# Substitutions in a nanobody designed against an OmpR/PhoB-type domain

Target, an OmpR/PhoB-type domain-containing protein from Enterobacterales: MDKTIFGYYIEPDVYFDINKRMLVNVDKNIRSHSYSPVTLRETMFHLLVYLLENAKGNIISNSDILLNVWDNYGLSSSNQRLWQVMNALKIKLNSVGVTEDFIMRVESKGYYVRENLVNILYTNKKSSFAGNHSDADQVIY

Starting nanobody (VHH): QLQLVESGGGLVQAGGSMRLSCAASRNIIVFPMGWHRQAPGKQRELVAKIFLIFTDYADSVKGRFTISRDNTKNTVYLQMNSLKVEDTAVYYCAAYDGISGEEYWGQGTQVTVSS

Structure prediction before any mutation:
């Protein structure tokens, strides 16, 4: 299957764009209460992607997060760094309207992500808008 | 099923303006939407696309065309200014469902730009 993840939709109203590393609130009542789009820096972006990929109804351990977000990128890792970046990520998620309980710390074990709020968005070659199925203009923004 | 109906096409003089509309049969908020065009004897090409706050344009129309949407009317627009004879084509509205992978197309509306 020739498909690529281009983003995630976090219920009820938040879109996360992988290419622009950006969180966007899509509520149509946004005029009366503005949520500004938020861009994520590299490590925070990798943390969010990892959490969304692994939102499967189980606890995501600190050690798995440190391995996949820090160590595999050649970065020094620590529980303190994880705590700091996770805390900052939760603030940014809340600032675009994601519920405070979307990511919950599970004492001594890791983090739980509410997977029922997560929808994966794919492109495939049929979604190209390319006119004649050439895939030359396959673009979802 | 999502139904798309284009309107607003017709004949226009070069240098003129025209606005196309694409009415959708239901809520389109989470659908990437776009306008494509096909000139006689040519391949269909993407002209403009919109998803949420994001827009993009073919180089040939940048600065002249503007895509927009009104989610309360389930409608996408293409404002075309400074039209050229080369813009003559059938214009199609398209929508993409990123969850299912389904693509939906309108039947097209003719735009003819006379010199």
């Amino acid at each position: 299957m020739d498909k690529t993840i281009f983003g995630y939709y976090i219920e009820p109203d938040v879109y996360f764009d992988i290419n622009k590393r950006m969180l966007v609130n899509v509520d149509k009542n946004i005029r009366s209460h503005s949520y500004s789009p938020v861009t994520l820096r590299e490590t925070m972006f990798h943390l969010l992607v990892y959490l969304l990929e692994n939102a499967k109804g189980n606890i995501i351990s600190n050690s798995d997060i440190l391995l996949n977000v820090w160590d595999n990128y050649g970065l020094s890792s620590s529980n303190q760094r994880l705590w700091q970046v996770m805390n900052a990520l939760k603030i940014k998620l809340n600032s675009v309207g994601v519920t405070e309980d979307f990511i919950m710390r599970v004492e001594s074990k890791g983090y739980y992500v509410r997977e029922n709020l997560v929808n994966i968005l794919y492109t495939n070659k049929k979604s190209s808008f390319a006119g004649n199925h050439s895939d030359a203009d396959q673009v979802i923004y | 099923q999502l139904q798309l109906v284009e309107s607003g096409g017709g004949l226009v003089q070069a240098g003129g303006s025209m606005r196309l509309s694409c009415a959708a049969s239901r809520n389109i908020i989470v659908f990437p939407m776009g306008w494509h065009r096909q000139a006689p004897g040519k391949q269909r090409e993407l002209v403009a696309k919109i998803f949420l706050i994001f827009t993009d344009y073919a180089d040939s129309v940048k600065g002249r065309f503007t895509i927009s949407r009104d989610n309360t009317k389930n409608t996408v627009y293409l404002q075309m200014n400074s039209l050229k004879v080369e813009d003559t084509a059938v214009y199609y509205c398209a929508a993409y469902d990123g969850i299912s992978g389904e693509e939906y197309w309108g039947q097209g509306t003719q735009v003819t730009v006379s010199s």

In the starting model, binder CDR1 meets target Tyr9 and Lys28, while CDR2 covers a largely hydrophobic patch that includes target Phe6, Tyr15, Val24 and Tyr141. CDR3 pairs with the target backbone at Tyr122 and reaches the loop from Ser127 to Phe129.

All structures and binding outcomes described here are computed rather than measured. Numbering is sequential along each chain and follows no antibody scheme. Each step applies substitutions to the parent, the best binder so far, and they are carried forward only where stated.

## 1. K49I and G98D

With K49I and G98D, the predicted interaction is undermined. In the parent, CDR2 Lys49 hydrogen-bonds to the backbone of target Val139 and rests against Tyr141, while CDR3 Gly98 pairs backbone to backbone with target Tyr122. The variant cannot be placed reliably, and this step does not separate the two effects.

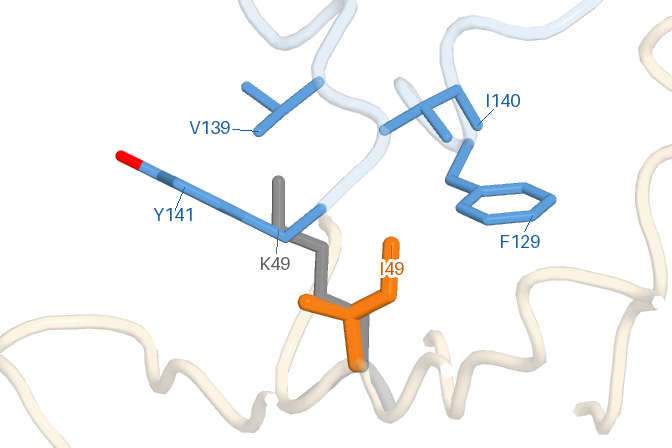
K49I, with the variant laid onto the parent's pose, showing the old side chain in gray, the new in orange, and target Phe129, Val139, Ile140 and Tyr141 in blue. The close-ups each come from a single predicted structure, whose polar contacts are dashed; the text counts only contacts that most of the models share.

## 2. G98F

The binder is changed by G98F, and predicted binding is impaired. No dependable pose emerges. The backbone hydrogen bond from Gly98 to target Tyr122 requires a close approach, which may leave no room for a phenyl ring.

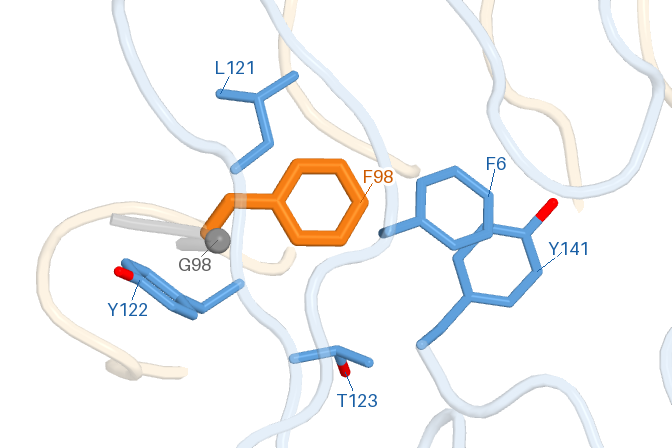
G98F with target Phe6, Leu121, Tyr122 and Thr123.

## 3. V30D

Benchmarked against the parent, V30D ranks about equally for predicted binding. In CDR1, Val30 touches target Tyr9. Asp30 keeps that contact and adds a backbone hydrogen bond to it, plus a salt bridge to target Lys28. Losses elsewhere, including binder Pro32 against target Phe129, may offset the gains.

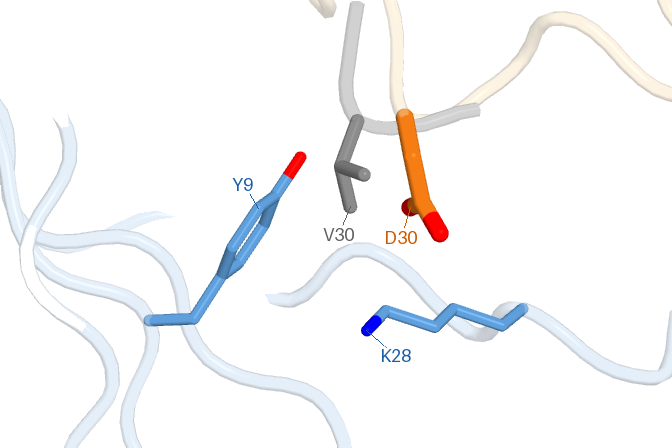
V30D with target Tyr9 and Lys28.

## 4. D56E

For D56E, predicted binding holds steady. CDR2 Asp56 lies against target Tyr141, whereas the longer Glu56 finds no stable partner and the pose shifts. The original contact therefore seems to contribute little.

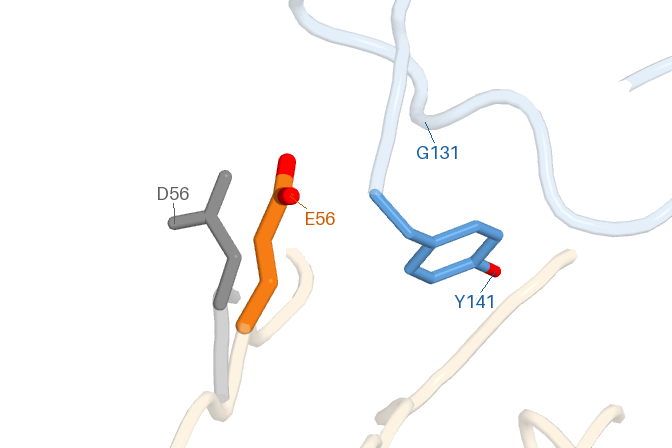
D56E with target Gly131 and Tyr141.

## 5. I99L

With I99L, the modelled interaction is essentially undisturbed. CDR3 Ile99 only grazes target Ile120 and Leu121, while Leu99 settles against the latter. Binder Pro32 and Phe54 lose contact with target Phe129 and Tyr141, respectively, perhaps cancelling any benefit.

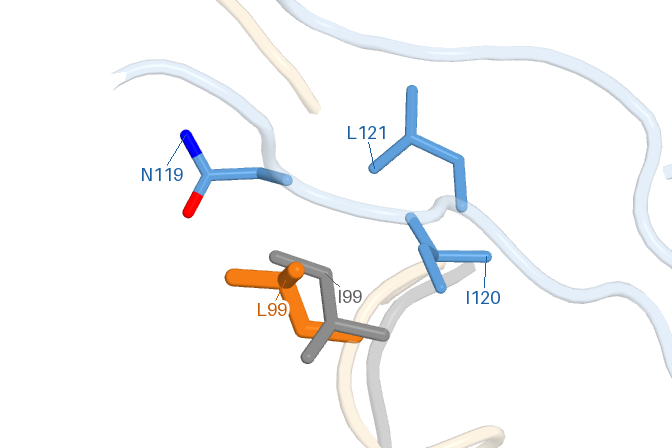
I99L with target Asn119, Ile120 and Leu121.

## 6. A94F

The binder receives A94F, with no net effect on predicted binding. At the base of CDR3, both side chains contact target Phe129. The pose shifts and binder Ile99 reaches target Asn119, suggesting that the ring is accommodated without improving the fit.

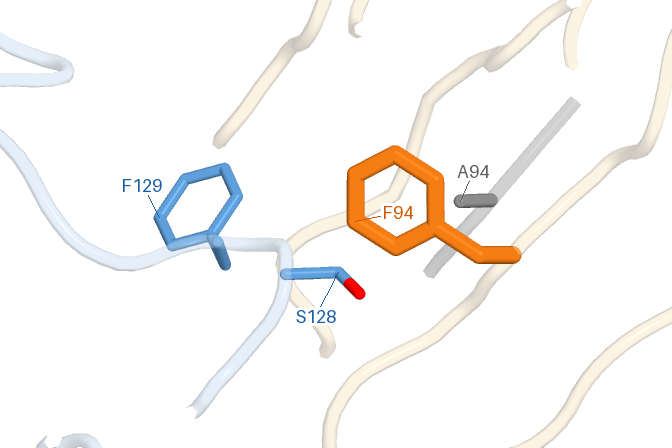
A94F with target Ser128 and Phe129.

## 7. E103K

Compared with the parent, E103K ranks lower for predicted binding. CDR3 Glu103 sits against target Ser127 and hydrogen-bonds to the Ser128 backbone. Lysine cannot replace a carboxylate as a hydrogen-bond acceptor, a plausible cause, although the variant's pose is uncertain.

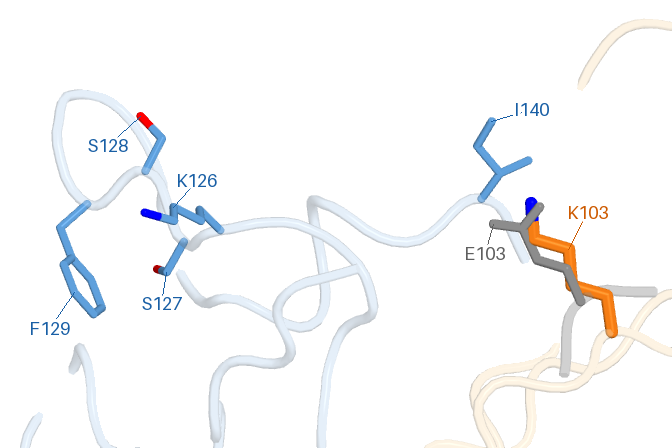
E103K with target Lys126, Ser127, Ser128 and Phe129.

## 8. F54L

For F54L, predicted binding deteriorates. CDR2 Phe54 spans target Tyr15, Lys20, Met22 and Tyr141. Leucine is hydrophobic but lacks the broad, flat ring and may cover this patch less well. No reliable pose is available to confirm this.

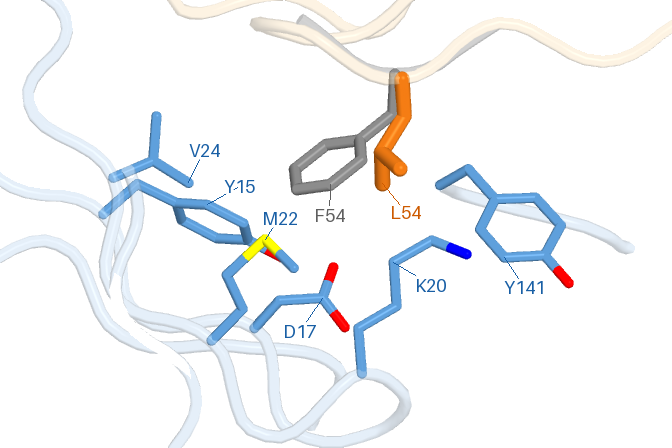
F54L, with the variant laid onto the parent's pose, beside target Tyr15, Lys20, Met22 and Tyr141.

## 9. F51I and E103S

With F51I and E103S, the predicted strength of the interaction is about unchanged. CDR2 Phe51 contacts target Phe6, Tyr15 and Tyr141, of which Ile51 keeps only Phe6. The binder adopts a different pose, in which residue 103 leaves target Ser127 and Ser128 and hydrogen-bonds to Gln138 and the Val139 backbone. The tie may reflect this rearrangement and does not show that either substitution is harmless alone.

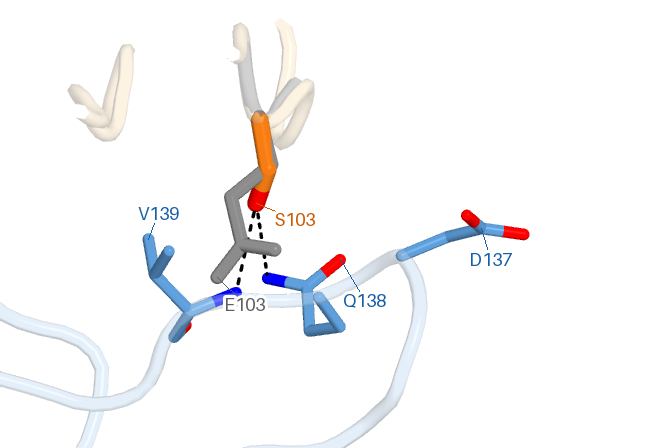
E103S, with the parent laid onto the variant's pose, beside target Asp137, Gln138 and Val139.

## 10. L52I and F54I

The binder is changed by L52I and F54I, and no net effect on binding is predicted. In a shifted pose, Ile52 adds target Val24 to the Tyr15 and Val26 contacts of Leu52, while Ile54 retains only target Lys20. The added packing, along with a new contact between binder Asp56 and target His133, may compensate for the missing ring.

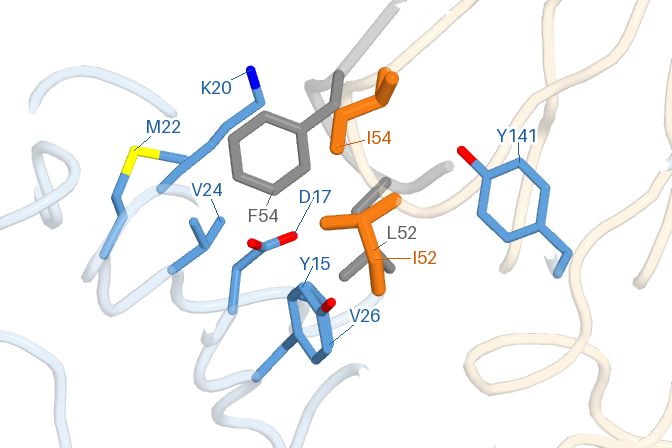
L52I and F54I with target Tyr15, Lys20, Val24 and Val26.

## 11. K49F

Set against the parent, K49F ranks lower for predicted binding. The variant has no trustworthy pose. Like isoleucine in step 1, phenylalanine lacks an amino group to donate a hydrogen bond to the backbone of target Val139, and hydrophobic bulk appears to be a poor replacement.

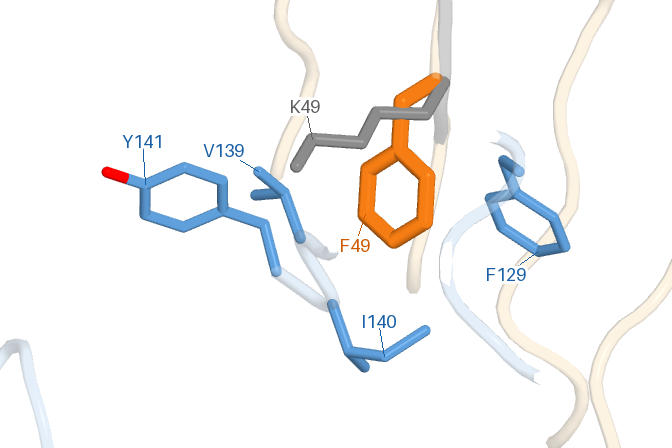
K49F, with the variant laid onto the parent's pose, beside target Phe129, Val139 and Tyr141.

## 12. M33F

For M33F, computed binding holds steady. Methionine and phenylalanine alike only brush target Phe129, so this CDR1 side chain seems peripheral. Binder Phe54 loses its contact with target Tyr141 at no evident cost.

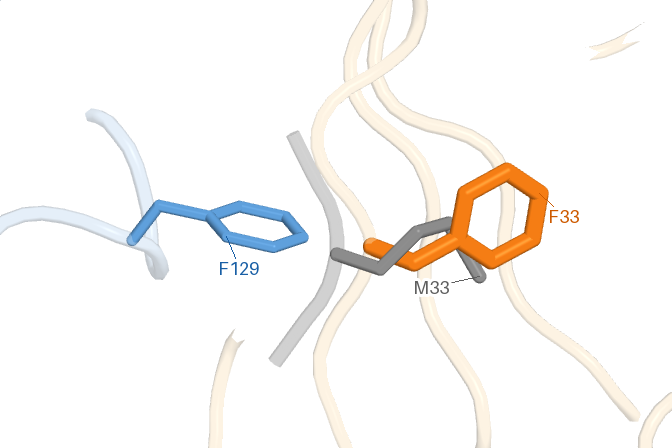
M33F with target Phe129.

## 13. F54V

With F54V, the predicted interaction is weakened. The variant cannot be positioned with confidence, but valine is probably too short to bridge target Tyr15, Lys20, Met22 and Tyr141 as Phe54 does.

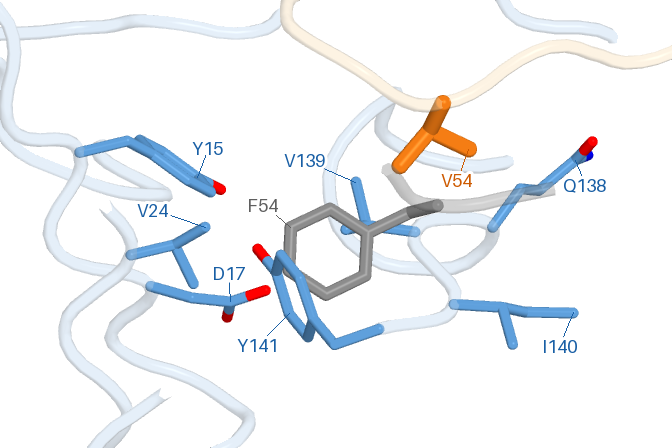
F54V with target Tyr15, Asp17, Val24 and Tyr141.

## 14. F54H

The binder receives F54H, and predicted binding is impaired. Its placement is uncertain. Histidine offers the patch around target Tyr15 and Met22 a smaller, more polar ring. Together with the leucine and valine results, this suggests that both size and hydrophobicity matter, although isoleucine is tolerated alongside L52I.

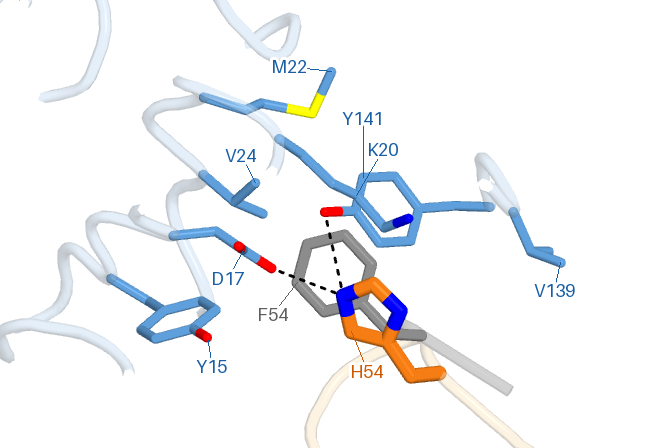
F54H with target Tyr15, Lys20, Met22 and Tyr141.

## 15. D56S

Benchmarked against the parent, D56S ranks far higher for predicted binding and becomes the new parent. Whereas Asp56 lies against target Tyr141, Ser56 only skims target Asp135, Ala136 and Asp137. The pose shifts: binder Pro32 and Phe51 gain target His133, and binder Ile53 exchanges target Val24 for Val139. Binder Pro32 and Phe54 lose target Phe129 and Tyr15, respectively.

Serine's own contacts hardly explain so large a gain. Removing a negative charge may let CDR2 approach this acidic stretch of the target, which would also explain why glutamate brings no benefit in step 4.

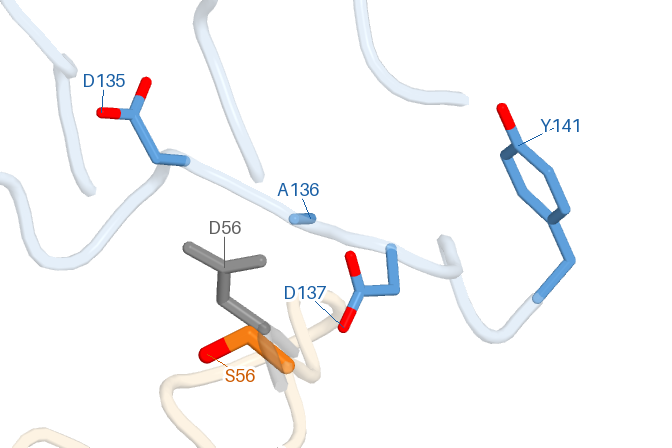
D56S with target Asp135, Ala136, Asp137 and Tyr141.

## 16. Y96Q

For Y96Q, predicted binding improves, and the substitution is carried forward. CDR3 Tyr96 hydrogen-bonds to the backbone of target Tyr122 and Asn124. Gln96 instead bonds to target Thr123, Ser127 and His133 while staying against Thr123 and Phe129. Its flexible amide, both donor and acceptor, probably suits this polar site better. Elsewhere, binder Val30 and Phe51 gain contact with target Leu121 as binder Ile99 loses it.

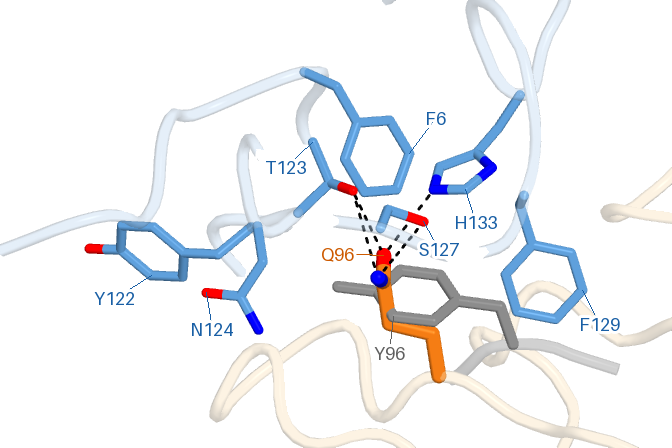
Y96Q with target Tyr122, Thr123, Asn124, Ser127, Phe129 and His133.

## 17. I29R and S100N

With I29R and S100N, the predicted interaction is reinforced, and both are kept. In CDR1, Ile29 scarcely reaches target Tyr9, whereas Arg29 lies against it, hydrogen-bonds to it and forms a salt bridge with target Glu11. In CDR3, Ser100 grazes target Lys3, and Asn100 is similarly marginal beside Lys3 and Tyr122. The contacts change most at position 29, but neither substitution is tested alone, so the gain belongs to the pair.

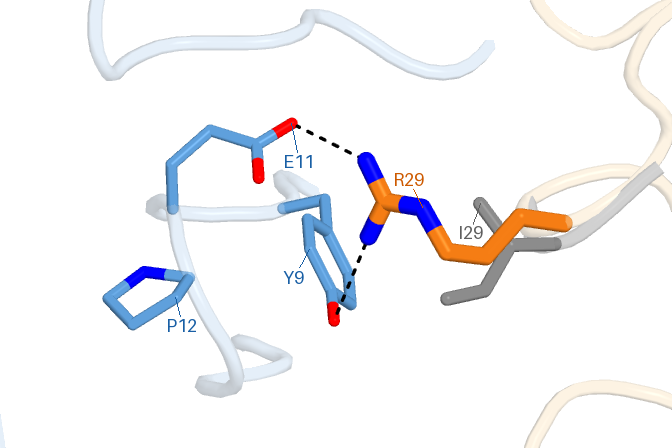
I29R with target Tyr9, Glu11 and Pro12.

## 18. V30L

The binder is changed by V30L, and predicted binding is enhanced, so the substitution is retained. Leu30 keeps valine's contacts with target Tyr9 and Leu121 and extends to Asn119. The longer hydrophobic side chain probably fills this surface better, even though binder Arg29 loses its hydrogen bond to target Tyr9 and binder Phe54 parts from target Val139.

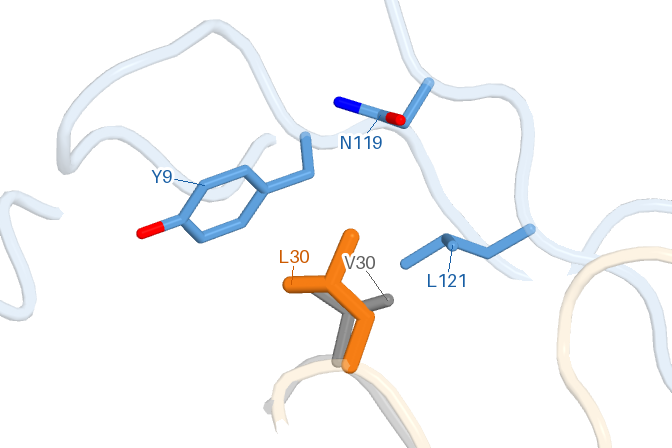
V30L with target Tyr9, Asn119 and Leu121.

## Resulting design

The best design carries I29R, V30L, D56S, Y96Q and S100N. It ranks far above the start for predicted binding, and its interface is modelled with confidence.

Final sequence: QLQLVESGGGLVQAGGSMRLSCAASRNIRLFPMGWHRQAPGKQRELVAKIFLIFTSYADSVKGRFTISRDNTKNTVYLQMNSLKVEDTAVYYCAAQDGINGEEYWGQGTQVTVSS

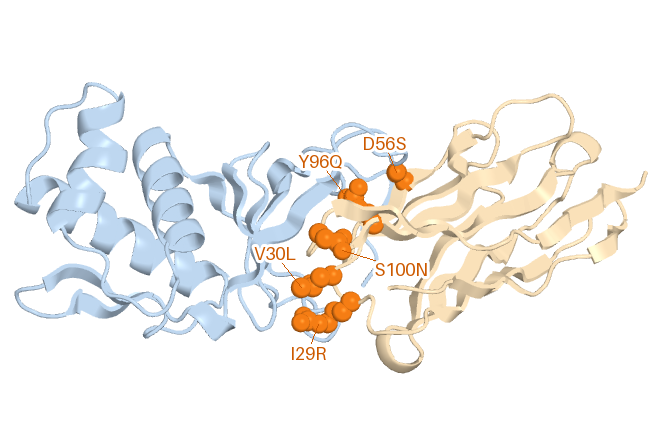
The whole final complex, with the target in pale blue, the binder in pale orange and the side chains that differ from the start as orange spheres.

## What this target wants from a binder

The predictions most strongly favor a small, neutral serine over an acidic residue at binder position 56, near target Asp135 and Asp137. In the final model, neighboring Ile53 and Thr55 pair with the target backbone between Asp137 and Ile140, and hydrophobic Phe51, Leu52 and Phe54 gather around target Tyr15.

In CDR1, the models favor leucine at 30 against target Tyr9 and Leu121. Arginine at 29, tested only with Asn100, complements target Glu11. In CDR3, they favor glutamine at 96 among polar partners, glycine at 98 for backbone pairing with target Tyr122, and glutamate at 103 beside target Ser127 and Ser128. They also favor keeping the hydrogen-bond donor Lys49, which ends up bonded to the backbone of target Ala130.

The predictions, made in the starting background, argue against a hydrophobic residue at 49, bulk at 98, lysine at 103, and lone replacement of Phe54 by a smaller or more polar side chain. Phenylalanine at 33 or 94 is tolerated but brings no predicted gain.